# Reading a minibinder interface on a HigA antitoxin

The target was a HigA-family addiction module antidote protein from Betaproteobacteria, possibly a single domain of it.

Target sequence: MRHPGTILREDVLPALDISPAEFAVRMGVSPQSVTDLLLEKCALSPEMALHIAAFLKTSPESWLNMQADMDRWSAT

The starting design was a 76-residue minibinder: MTRRERRRAVERQFRLRREALVDRIGRIKRHVARVERAERAGRSTPAEIRAARAKLGAGLRYLRFLIDDYEATLRQ

This is the structural model for those sequences.
């Protein structure tokens, strides 16, 4: 099971050849919010999931479901 | 908008995103080939080869993610 931040850091951003800073600009969010997510320092919020889904044109549910699965795993 | 119209719009967007990513992966493959040729000629480093190959791997994993995301919408 992979944290949403890991997927963004290792797969998405390198495939698109964009930096974390540019990712933050494109989404209109703070660079610190992106950094915290990419380093897995925080959970993926619903607000952030909507920003990511809008930018990547994917469903926000996919991102939120990954975080929910992580939360259930951690809560044991 | 009807459920069928919404599903057709999702499918169209997926096809466009997939096609764009496949085209990008093709460009990454050409980049890898160029870096590998340059390394054999002494014009690039093993680190540059590793970086290029990592980007290709990321592209392929992101393509898998997009396909999985779309397939999840079909089960809704």
């Amino acid at each position: 099971m992979r944290h949403p931040g890991t997927i963004l850091r290792e797969d998405v951003l390198p495939a698109l050849d964009i930096s974390p800073a540019e990712f933050a600009v494109r989404m209109g969010v703070s660079p610190q919010s992106v950094t915290d997510l990419l380093l897995e320092k925080c959970a993926l919020s619903p607000e952030m999931a909507l920003h990511i889904a809008a930018f990547l044109k994917t469903s926000p549910e996919s991102w939120l479901n990954m975080q929910a699965d992580m939360d259930r795993w951690s809560a044991t | 908008m009807t459920r069928r119209e919404r599903r057709r719009a999702v499918e169209r967007q997926f096809r466009l995103r997939r096609e764009a990513l496949v085209d990008r992966i093709g460009r990454i493959k050409r980049h890898v080939a160029r870096v590998e040729r340059a390394e054999r000629a002494g014009r690039s480093t093993p680190a540059e080869i590793r970086a290029a190959r990592a980007k290709l791997g990321a592209g392929l994993r992101y393509l898998r993610f997009l396909i999985d995301d779309y397939e999840a919408t079909l089960r809704q």

The site spanned two mostly helical stretches of the target. One included acidic E10 and D11 and nonpolar V12, P14, A15 and L16. The other ran from L56 through the K57–T58–S59 loop to S62, W63 and M66. All structures and binding effects here were computed rather than measured, and could be mistaken.

Each variant was made from, and compared with, the best design so far, called the baseline.

## Around the target's L16 and K57

I'd call R24H a heavy loser for predicted binding. The binder's R24, in helix 1, had rested against the target's L16, and with histidine the model could not place the binder reliably. Arginine's long, flexible chain may have reached a surface that a short ring could not.

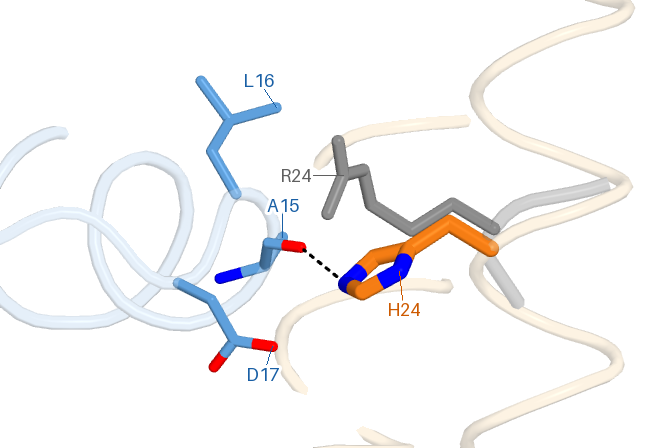
R24H beside the target's A15, L16 and D17, with the old side chain gray, the new one orange and target residues blue. Only one of the repeated predictions is pictured each time, with dashes for its possible hydrogen bonds; the text follows the consensus of the predictions, so the two can differ.

Swapping in Q13W left a weaker predicted binder. The binder's Q13, also in helix 1, had lain against the target's K57. Tryptophan can pack along a lysine, but here the complex became uncertain, perhaps because the ring was too bulky.

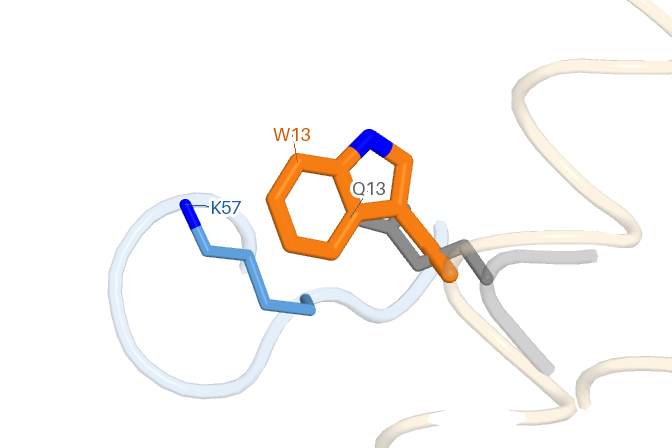
Q13W next to the target's K57.

For Y62W with L66W, both in helix 2, the predicted verdict was strongly unfavorable. The binder's Y62 had covered the target's V12, A15 and L16, while its L66 grazed the target's T58. No dependable binding mode remained. Crowding was plausible, though neither tryptophan could be blamed individually.

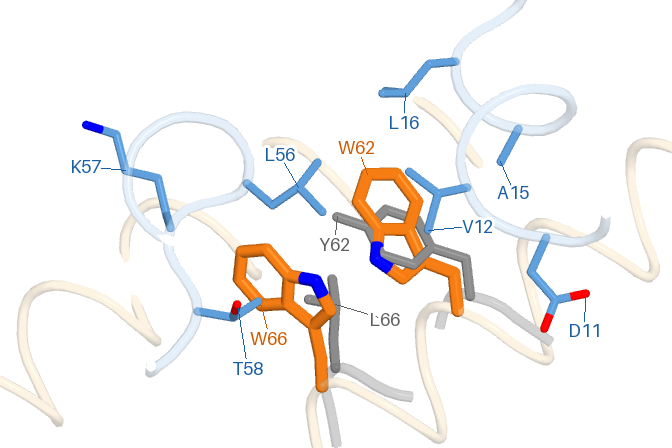
Y62W and L66W among the target's V12, A15, L16 and T58.

## The edges of the interface

With R17T and Q76R, predicted binding improved. In helix 1, the binder's R17 had hydrogen-bonded to the backbone of the target's L56 and packed against K57; threonine only brushed them. At the binder's C terminus, Q76 had lacked a steady partner, whereas arginine lay against the target's E61 and formed a salt bridge. That charge pairing may have outweighed the lost bond, but the mutations were not tested apart. Both entered the baseline.

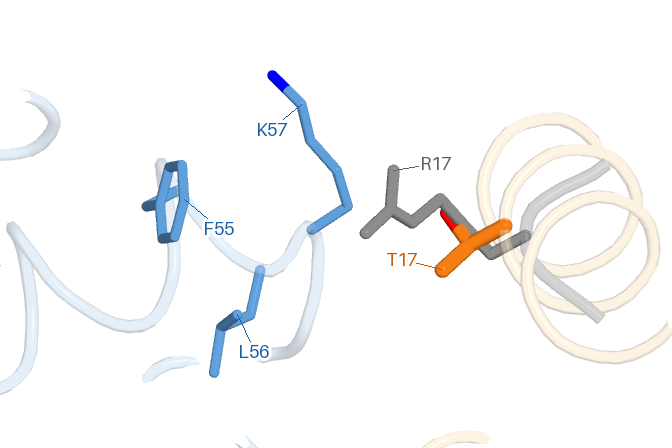
R17T near the target's F55, L56 and K57.

I'd call H31R, K55Q and A58G together a predicted winner. Binder position 31, in helix 1, made no lasting contact either way. In helix 2, K55Q traded a salt bridge with the target's D17 for packing on P14 and a hydrogen bond to its backbone. A58G replaced packing on the target's D11 and P14 with a faint touch of E10 and D11.

Elsewhere, the binder's R24 gained a hydrogen bond to the target's L16 backbone, its F65 reached the target's S62, and its Y62 lost the target's A15. Removing a methyl group may have let the helices settle differently, though no single mutation could take credit. All three were carried forward.

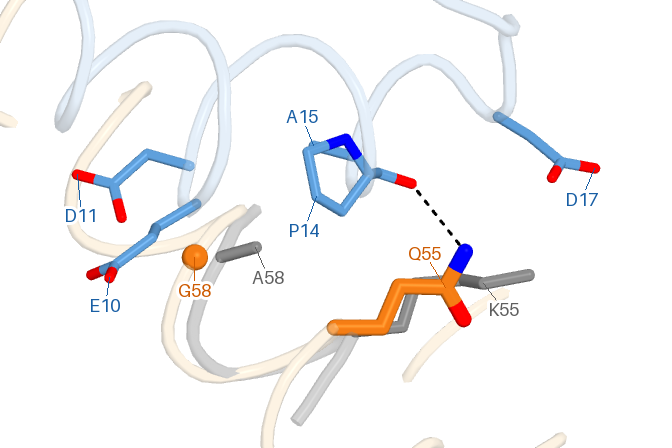
A58G and K55Q facing the target's E10, D11, P14, A15 and D17.

## The middle of the binding face

Swapping in L66Y and D69L gave a much weaker predicted binder. The binder's L66 had only skimmed the target's T58, but its D69 had packed against T58, S59 and S62, hydrogen-bonding to both serines and the S59 backbone. The variant had no trustworthy placement. Leucine's side chain cannot accept those bonds, a likely cost, although the larger tyrosine may also have interfered.

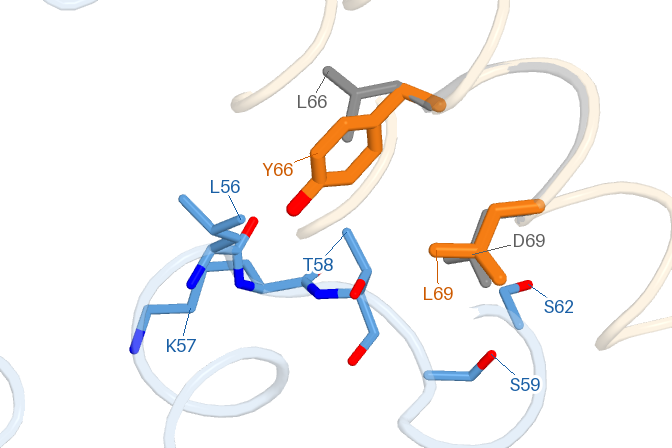
D69L and L66Y, laid onto the earlier design's pose, near the target's T58, S59 and S62.

Looking at I28L, the computed verdict was sharply unfavorable. Both isoleucine and leucine at this helix 1 position just grazed the target's A15, so the contacts did not explain the result. Moving a side-chain branch might have disturbed the binder's own packing.

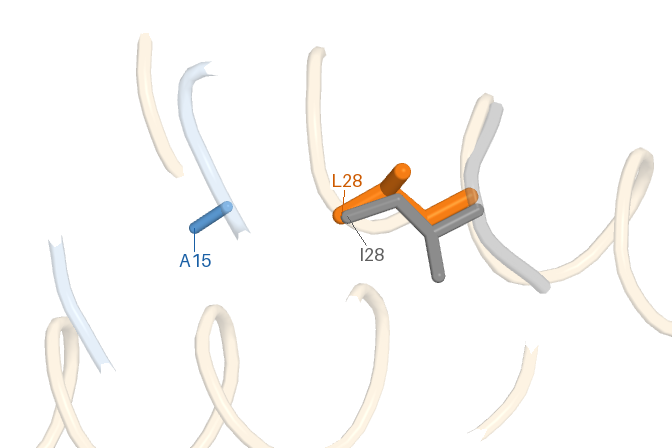
I28L beside the target's A15.

With R61Q and F65Y, predicted binding suffered badly. The binder's R61 had packed against the target's D11 and formed a salt bridge with it, despite the like charge of the target's R2 nearby. The binder's F65 had nestled against the target's S62, W63 and M66. The model lost confidence in the complex. Either removing the charge or pushing a hydroxyl into a largely nonpolar patch could have been responsible.

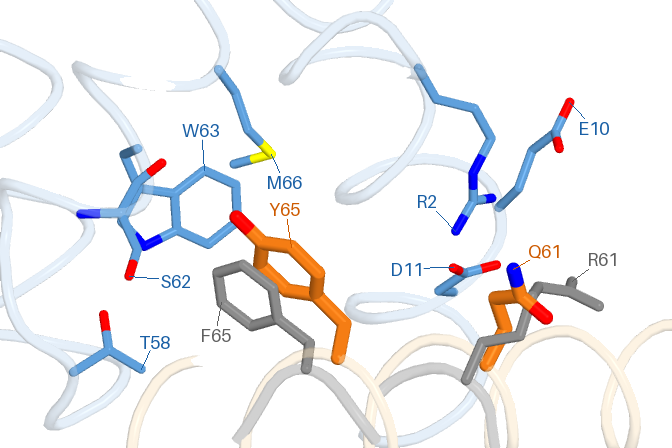
F65Y and R61Q, laid onto the earlier design's pose, near the target's R2, D11, S62, W63 and M66.

I'd call G58R a clear loser, by a wide predicted margin. The binder's G58 had sat just within reach of the target's E10 and D11, so arginine might have seemed a natural partner. Yet no convincing arrangement emerged. There was probably too little room for a long side chain, whatever its charge.

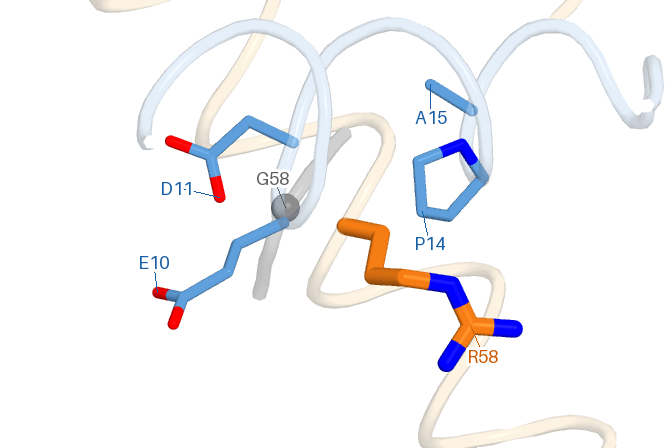
G58R facing the target's E10, D11, P14 and A15.

Introducing Y62L and D69M left a far weaker predicted binder, with no reliable pose. Leucine offered less surface than the binder's Y62 had presented to the target's V12 and L16. Methionine could not reproduce the hydrogen bonds from the binder's D69 to the target's S59 and S62. Either loss might have sufficed.

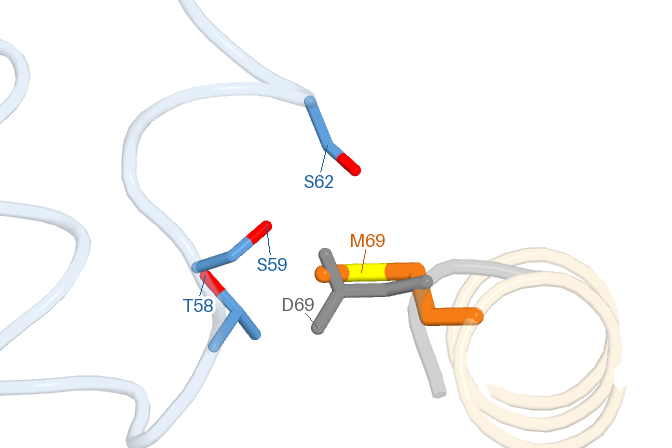
D69M, laid onto the earlier design's pose, beside the target's T58, S59 and S62.

## The C-terminal end and helix 1

For T73H with R76N, the modelled verdict was heavily unfavorable. The binder's T73 had lightly touched the target's S59, while its R76 had hydrogen-bonded to that serine and rested on the target's E61. The variant's placement was doubtful. Asparagine lacked arginine's reach and charge, and histidine may have crowded the loop.

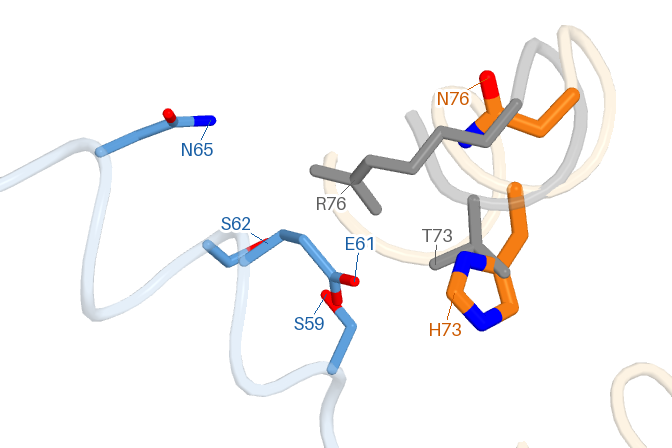
R76N and T73H near the target's S59, E61, S62 and N65.

On the matter of R18A, predicted binding improved. Neither side chain at this helix 1 position held any steady contact with the target, and the only change was that the binder's D69 stopped packing against the target's S59, while keeping its hydrogen bonds. The contacts offered no explanation. Alanine favors helices and may have steadied the arginine-rich binder. R18A joined the baseline.

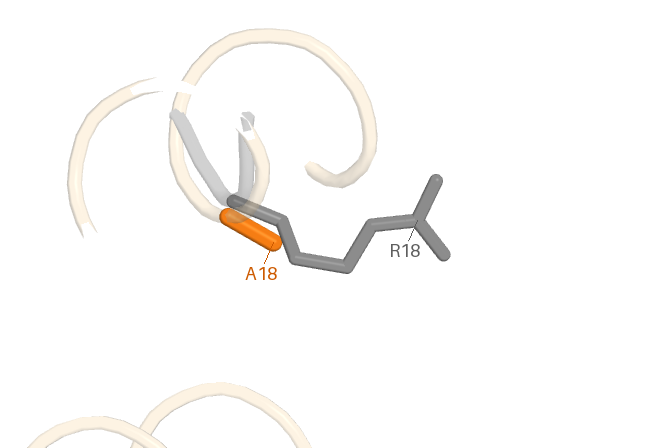
R18A, with no target residue close enough to be drawn.

I'd call T17E with D69H a substantial predicted loss. The binder's T17 had made only glancing contact with the target's L56 and K57, whereas its D69 had bonded to the target's S59 and S62. The model found no secure fit. Histidine can form hydrogen bonds, but probably could not mimic a compact carboxylate; the glutamate's share remained unknown.

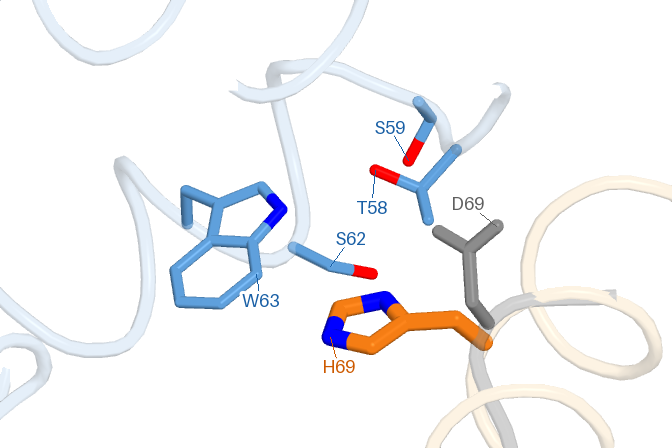
D69H, laid onto the earlier design's pose, near the target's T58, S59, S62 and W63.

## The aromatic contacts and their surroundings

Swapping in E11L, R24Q and Y62W produced a much weaker predicted binder. Binder position 11, in helix 1, stayed out of steady contact. Q24 hydrogen-bonded to the backbone of the target's A15, giving up arginine's bond and packing at L16. W62 kept the target's V12 and reached L56, T58 and W63, but also let go of L16. The binder's D69 shifted its packing from the target's S62 to S59. Broader contact by tryptophan did not rescue this combination, possibly because neither position still held the target's L16.

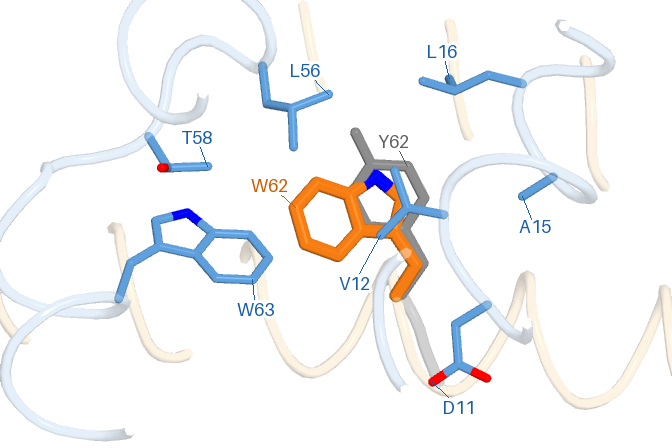
Y62W among the target's V12, L16, L56, T58 and W63.

Looking at Q13F, Q55R and Y62T, the predicted verdict was very unfavorable, and the pose uncertain. The binder's Q13 had leaned on the target's K57, its Q55 had engaged the target's P14, and its Y62 had covered the target's V12 and L16. Small threonine likely left that nonpolar patch exposed, though the other mutations could also have contributed.

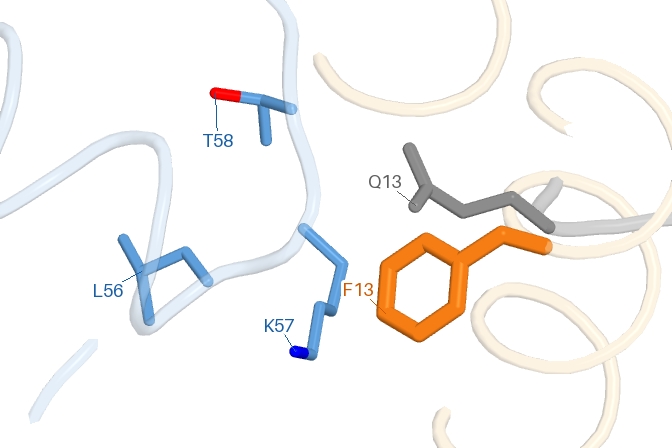
Q13F, laid onto the earlier design's pose, beside the target's L56, K57 and T58.

With F65T and R76N, computed binding fell steeply, and the complex could not be modelled with confidence. Threonine could hardly fill the space the binder's F65 had occupied against the target's S62, W63 and M66. Asparagine probably fell short of the target's E61, where the binder's R76 had rested. Their separate costs were unresolved.

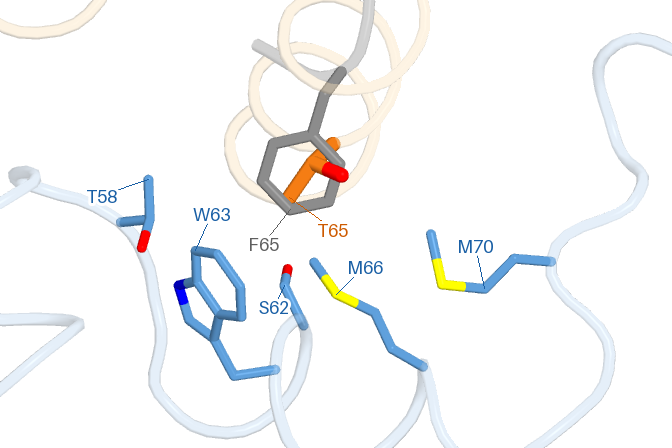
F65T facing the target's S62, W63 and M66.

## What this target wants

The best design carried R17T, R18A, H31R, K55Q, A58G and Q76R. It was predicted to bind far better than the start, with a confidently modelled interface.

Final sequence: MTRRERRRAVERQFRLTAEALVDRIGRIKRRVARVERAERAGRSTPAEIRAARAQLGGGLRYLRFLIDDYEATLRR

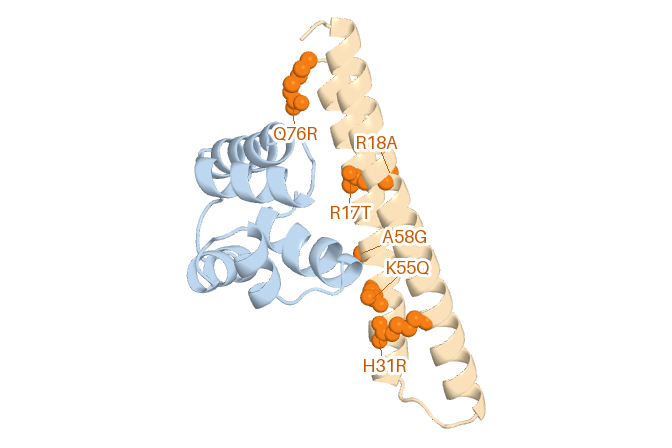
The final complex, with the target pale blue, the binder pale orange and side chains that differ from the start as orange spheres.

The predictions favored a helix 2 face with binder Y62 on the target's V12 and L16, and binder F65 on the target's W63 and M66. Polar partners flanked these rings: binder D69 accepted hydrogen bonds from the target's S59 and S62, and binder R61 paired with the target's D11. These positions were only changed in combinations, so their individual importance was inferred.

Around that center, the predictions favored long binder arginines at 24 and 76, reaching the target's L16 and E61, and binder glutamines at 13 and 55, against the target's K57 and P14. They also favored isoleucine at binder position 28, alanine at 18 and very little bulk at 58.

The changes to avoid, by these predictions, were resizing the central aromatics, replacing the aspartate that met the serines, shortening the contacting arginines, and adding large side chains at binder positions 13 or 58, even where their chemistry looked complementary.